# Side-chain replacements in a minibinder against the uS3 KH domain

The target is the KH type-2 domain of small ribosomal subunit protein uS3 from Ehrlichia chaffeensis.

Target sequence: LRKFIKKAFYHASISKVVIARKVDVIMVNVYSAKPGVIIGKKGADIDKVKQQIVKMINNNIELNIIEVK

Starting binder sequence: SKLSPEQREAVEGLIEIDAELEGEEVVEFSAEEFYRRFGRPLSLLKSASDYIIVIVELSKRGAIDAAAVLINVALIEFGADEVEKAVKEYESQ

Modelled complex:
Amino acid sequence: LRKFIKKAFYHASISKVVIARKVDVIMVNVYSAKPGVIIGKKGADIDKVKQQIVKMINNNIELNIIEVK
Amino acid sequence: SKLSPEQREAVEGLIEIDAELEGEEVVEFSAEEFYRRFGRPLSLLKSASDYIIVIVELSKRGAIDAAAVLINVALIEFGADEVEKAVKEYESQ
């Protein structure tokens, strides 16, 4: 039952996730040793995709993928 | 608009998690703690489209912390290209 998310986190080498609530923004930071796996191979603008979703849900959210090591 | 049974169950579980986060200014999960807490509801979602549908539903219900987490998880699991496709599909409906 739990293999799918665990497999994805293993592949991307994710060590932790931090959620921080600010007055007017929610920050979610994902710490990965392999941020390139998350960004994708075509070089799609990950910031563009993040902003499309943030606009769609009409909420002030900051999403970061942070390289570790 | 209409949720599959799996999507609905995921939404309900994620709303519960979101409510538990509301009293916290900062919450940190190790990868294992994140999997333990989020693994069940997220295991019900099988495509980037499932994630987008659930993200929007969570947002409509005010579960914004959970929605924000799922955006990152969708990008991790499927990559930016697949998530972008799912967003465009959702917007075309």

All structures and binding outcomes described here are computed predictions, not measurements.

## Helices 3 and 4 and the edge of the sheet

The first trial combines V27L, I71R and V87A. In the starting binder, Val27 pairs its backbone with target Ile19, Ile71 lies against target Ile53 and Leu63, and Val87 meets target Ile53 and Met56. Carrying these replacements, the binder is predicted to bind far worse than the starting design, which remains the current lead. No reliable bound arrangement emerges. A charged arginine among hydrophobic side chains is a plausible cause, although its effect cannot be separated from the others.

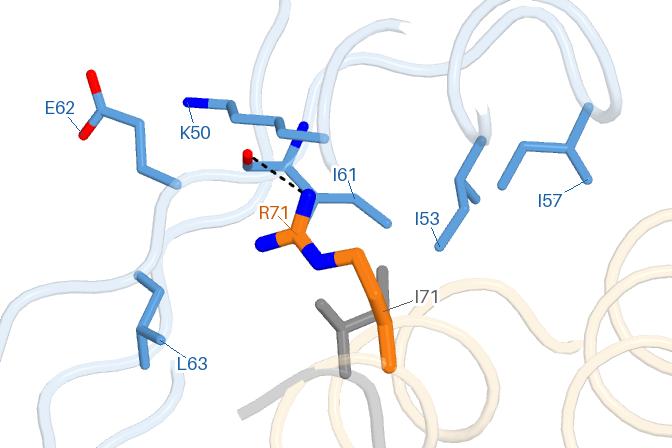
I71R near target Ile53, Ile61 and Leu63, with the old side chain gray, the new one orange and target residues blue. Dashes in these pictures mark polar contacts in a single prediction; the text follows the consensus of the predictions, so the two can differ.

E22V alters a binder loop glutamate that only grazes target Arg21. Set against the current lead, the variant is predicted to be about equivalent and is not kept. Valine makes equally little contact with Arg21, suggesting that this charge contributes little.

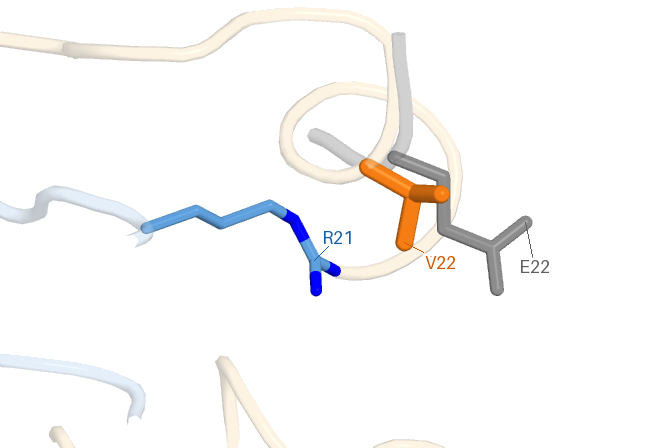
E22V beside target Arg21.

I64V shortens a helix 4 residue that touches target Ile26, Asn59 and Ile61. The replacement is expected to leave binding much as it is, and the lead stands. Valine retains the first two partners and loses Ile61, a contact that appears dispensable.

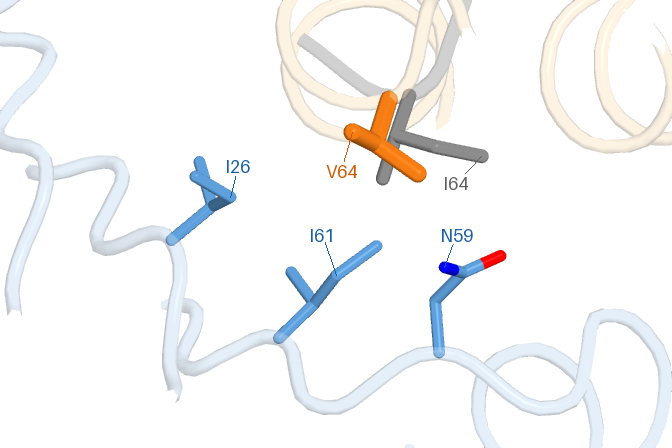
I64V with target Ile26, Asn59 and Ile61.

S59A removes a helix 3 hydroxyl from a residue that hydrogen-bonds to target Asn59 and the backbone of target Ile57. With it in place, the modelled binder roughly matches the current lead, so serine stays. Alanine still rests on Ile57 but forms neither bond. Those bonds may do little more than repay the cost of displacing water.

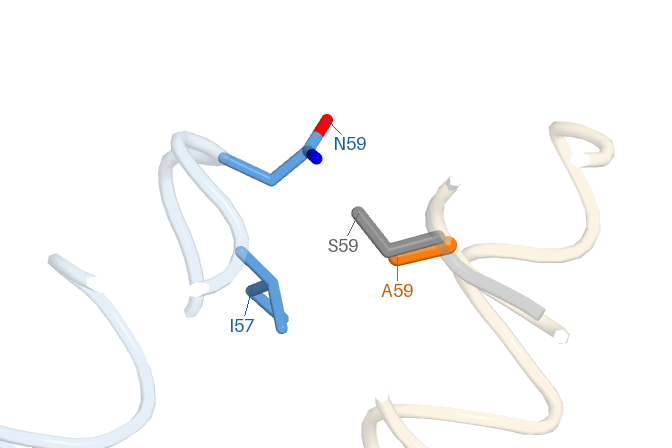
S59A with target Ile57 and Asn59.

The next trial joins E22A, S59E and I71E, altering the glutamate near target Arg21, the serine bonded to target Ile57 and Asn59, and the isoleucine against target Ile53 and Leu63. The model indicates a greatly weakened interface, and the set is discarded. Binder Glu59 lacks the serine's hydrogen bonds, while Glu71 leaves target Leu63, touches Ile53 and Ile61, and bonds to Asn59. Placing a carboxylate among isoleucines probably costs more than one bond returns, though no replacement is tested alone.

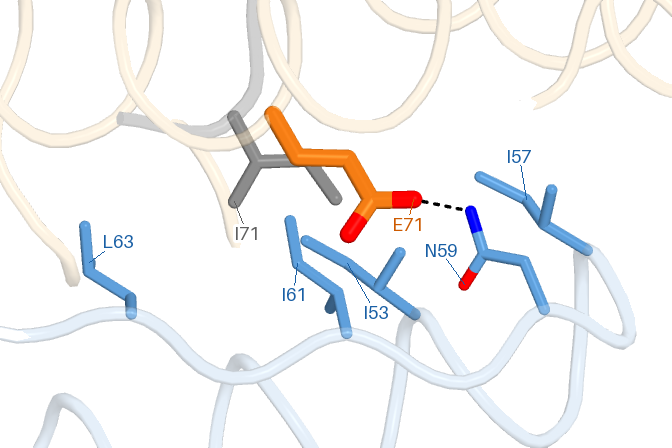
I71E among target Ile53, Asn59, Ile61 and Leu63.

E24D, I71L and V73K revisit the binder's contact with target Ile53 and Leu63, along with Glu24 and Val73, which skim target Arg21 and Ile5 respectively. As a result, predicted affinity decreases sharply, and the lead is unchanged. Binder Asp24 makes a backbone hydrogen bond to Arg21, and Leu71 keeps both partners. Binder Lys73 reaches target Phe9, which loses its contact with binder Ile76. A charge intruding on this aromatic patch may be responsible, but the altered shape at position 71 could also matter.

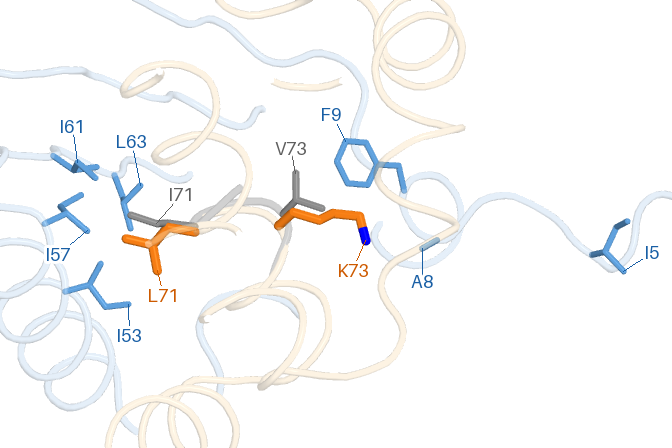
I71L and V73K with target Ile5, Phe9, Ile53 and Leu63.

## Contacts with the target's helices

E77V replaces a helix 4 glutamate that lies against target Ala8. Carrying E77V, the binder is predicted to bind better than the current lead and takes its place. Valine contacts target Phe4 instead, and binder Val69 gains target Val28. A small nonpolar side chain probably suits this hydrophobic stretch of helix better than a carboxylate.

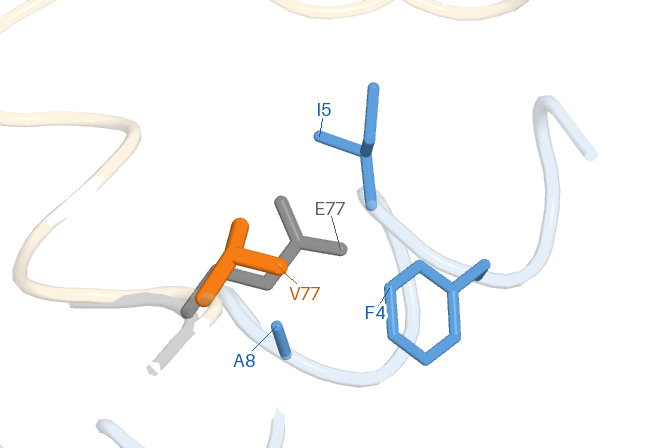
E77V with target Phe4, Ile5 and Ala8.

Y35L, D65R and L75F are then made together. Beforehand, binder Tyr35 touches target Lys6, Asp65 forms a salt bridge with target Arg21 and touches Ile26, and Leu75 sits against target Ile46, Val49 and Lys50. Compared with the current lead, the combination is computed to be stronger, and all three replacements are carried forward. Leu35 spans target Ile5, Lys6 and Phe9, and Phe75 adds target Ile53. Arg65 lies along target Ile19 and Ile26, despite bringing a like charge near Arg21. Broader hydrophobic packing plausibly explains the gain, but the credit belongs to the set.

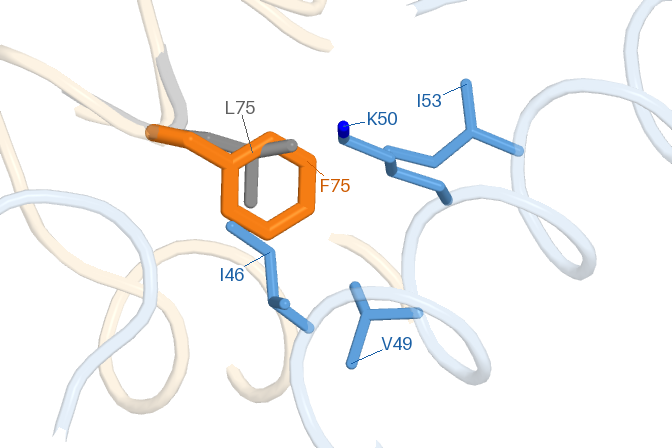
L75F with target Ile46, Val49, Lys50 and Ile53.

## The face of binder helix 2

R40Q neutralizes a binder arginine that brushes target Arg2. It is expected to leave binding essentially unchanged and is not adopted. Glutamine has no persistent contact with the target, so the position seems too peripheral for its charge to matter.

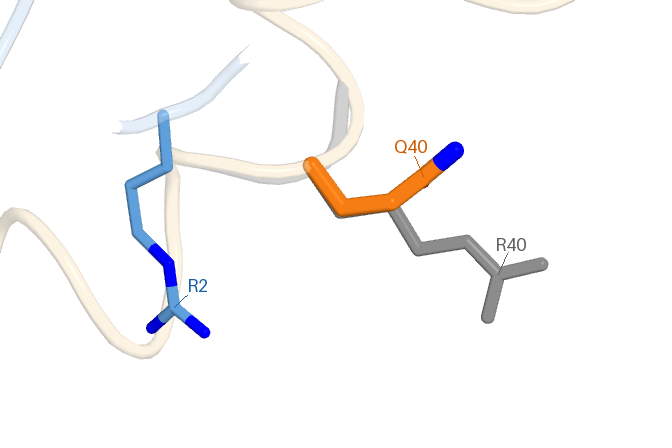
R40Q near target Arg2.

L42W enlarges a binder leucine resting on target Ile5. With tryptophan in place, the binder underperforms the current lead in the prediction, and leucine is retained. Trp42 still touches Ile5, but binder Leu35 no longer does. The large ring may disturb the way neighboring side chains share this surface.

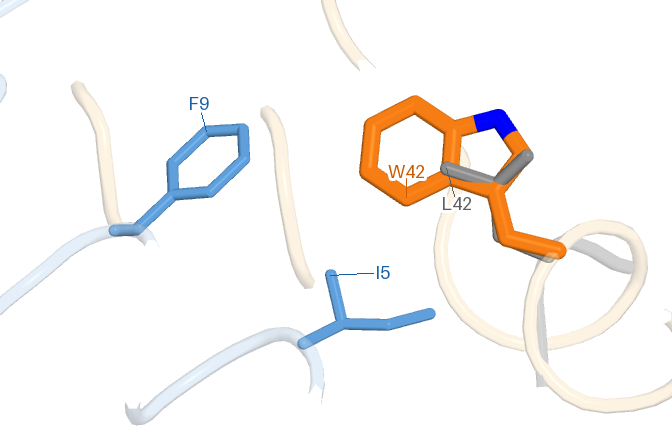
L42W with target Ile5 and Phe9.

F34V shrinks a binder phenylalanine that contacts target Phe9 and Val17. According to the model, this weakens the interface, so phenylalanine stays. Valine keeps both partners, while binder Ala31 shifts its packing from target Ser15 to Ile14 and binder Asn72 loses a hydrogen bond to the target. The smaller side chain probably fills the space less completely.

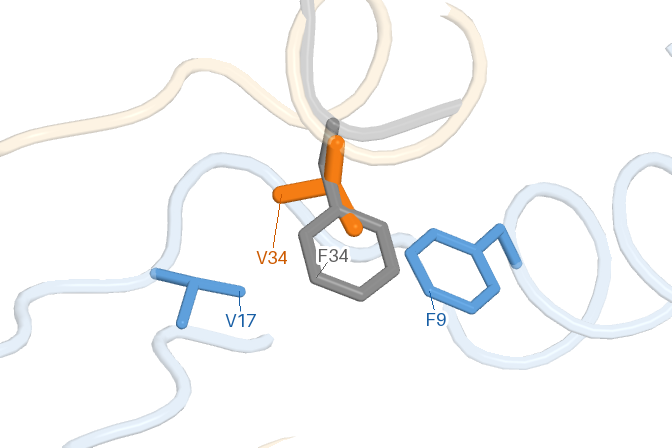
F34V with target Phe9 and Val17.

## The target's sheet and the interface rim

R65E reverses the charge of the binder arginine lying on target Ile19 and Ile26, close to Arg21. Predicted affinity holds, and the lead keeps arginine. Glutamate preserves both packing contacts and restores the salt bridge with Arg21. Since opposite charges fare alike, this pairing appears to contribute little.

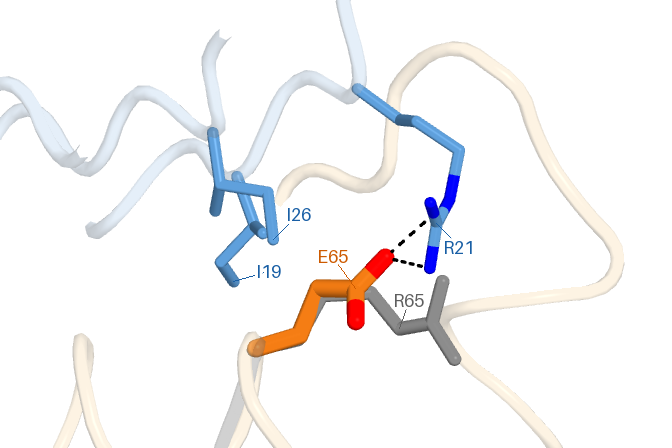
R65E with target Ile19, Arg21 and Ile26.

N72T changes a helix 4 asparagine that hydrogen-bonds to the backbone of target Val28 and touches target Val30 and Leu63. Carrying threonine, the binder is predicted to bind better and becomes the current lead. Thr72 gives up the bond and packs against Val28 and Leu63. Binder Phe75 also reaches Leu63, and binder Ile64 and Ala68 gain target Ile26, although some other contacts lapse. The compact, less polar residue may let the helix settle more comfortably onto the sheet.

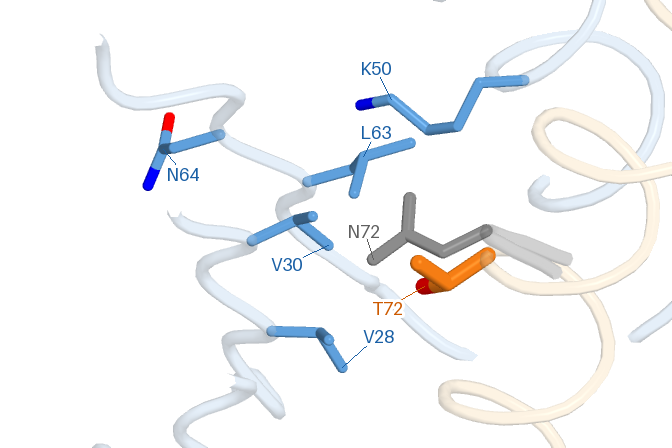
N72T with target Val28, Val30 and Leu63.

V26G strips the side chain from a binder strand residue only loosely in touch with target Val18, Ile19 and Ala20. Against the current lead, it is modelled as roughly equivalent and is not kept. Glycine remains marginally near Ile19 and Ala20, and the backbone bond between binder Glu25 and target Arg21 disappears. This end of the strand pairing seems to tolerate some loosening.

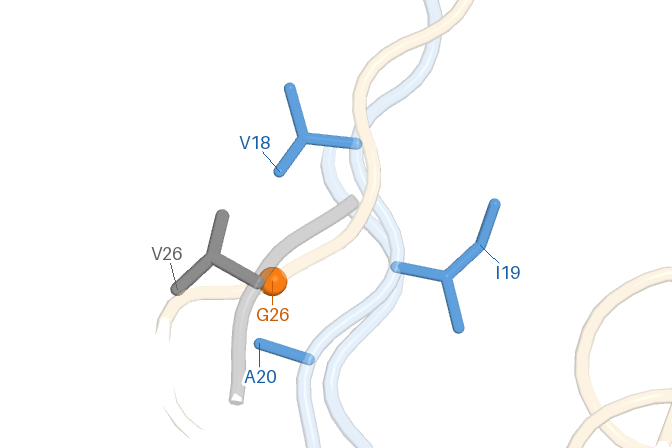
V26G with target Val18, Ile19 and Ala20.

E24N alters a binder loop glutamate at the fringe of target Arg21. Binding is expected to stay about the same, and the lead stands. Asparagine finds no steady partner on the target, consistent with a position that offers little to lose.

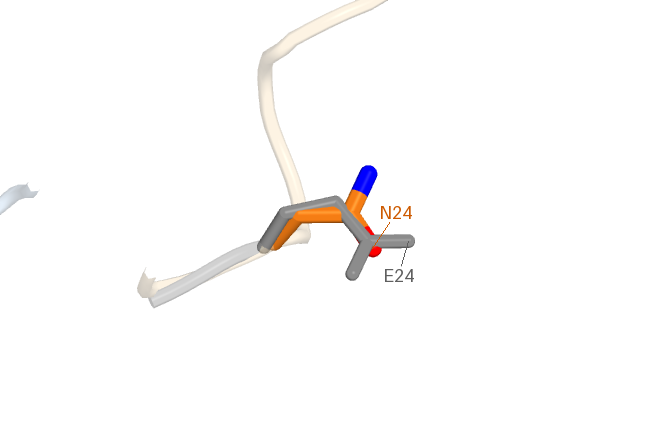
E24N, with no target residue close enough to be drawn.

R36A, L42Y and E84N are tested together. Binder Arg36 scarcely reaches target Arg2, Leu42 rests on target Ile5, and Glu84 in helix 5 contacts target Ala44 and Val49. With these replacements in place, the binder is predicted to underperform the current lead, and none is retained. Ala36 has no lasting target contact, Tyr42 stays on Ile5, and Asn84 keeps only Val49. A poor aromatic fit at position 42 would agree with L42W, although the other replacements may contribute.

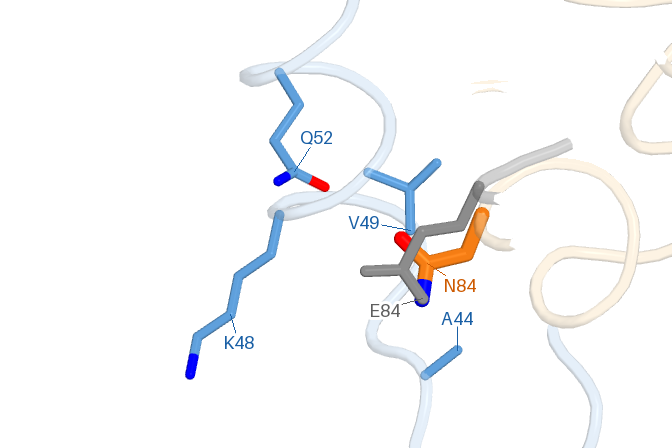
E84N with target Ala44, Lys48, Val49 and Gln52.

## The interface as a whole

The best design carries Y35L, D65R, N72T, L75F and E77V. It is predicted to bind far better than the starting design, with a confidently modelled interface.

Final binder sequence: SKLSPEQREAVEGLIEIDAELEGEEVVEFSAEEFLRRFGRPLSLLKSASDYIIVIVELSKRGAIRAAAVLITVAFIVFGADEVEKAVKEYESQ

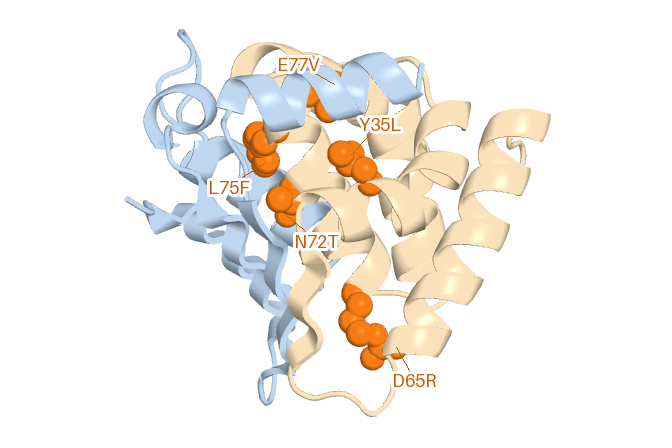
The final complex, with the target pale blue, the binder pale orange and side chains that differ from the start as orange spheres.

The predictions favor a binder that pairs its backbone with the target strand from Ser15 to Arg21 and covers the adjoining hydrophobic surface with well-fitted side chains. In binder helix 2, this means a large aromatic Phe34 against target Phe9 and Val17, and a moderately sized Leu42 against target Ile5. In helix 4, it means compact Thr72 over target Val28 and Leu63, and nonpolar valine at 77, although that residue's contact with target Phe4 does not persist in the final model. Binder Leu35 and Phe75 extend the packing but are supported only as part of a combination. Binder Ile76, never varied, lies against target Ala8, Phe9, Ile14, Val30 and Ile38.

The predictions also favor keeping binder Ile71 against target Ile53, since every combination that changes it fares far worse. They argue against shrinking position 34 or placing a bulky ring at 42 and, less certainly, against charges at 71 or 73. The single replacements at binder positions 22, 24, 26, 40, 59, 64 and 65 make little difference, which suggests that this target rewards hydrophobic fit more than peripheral salt bridges or hydrogen bonds.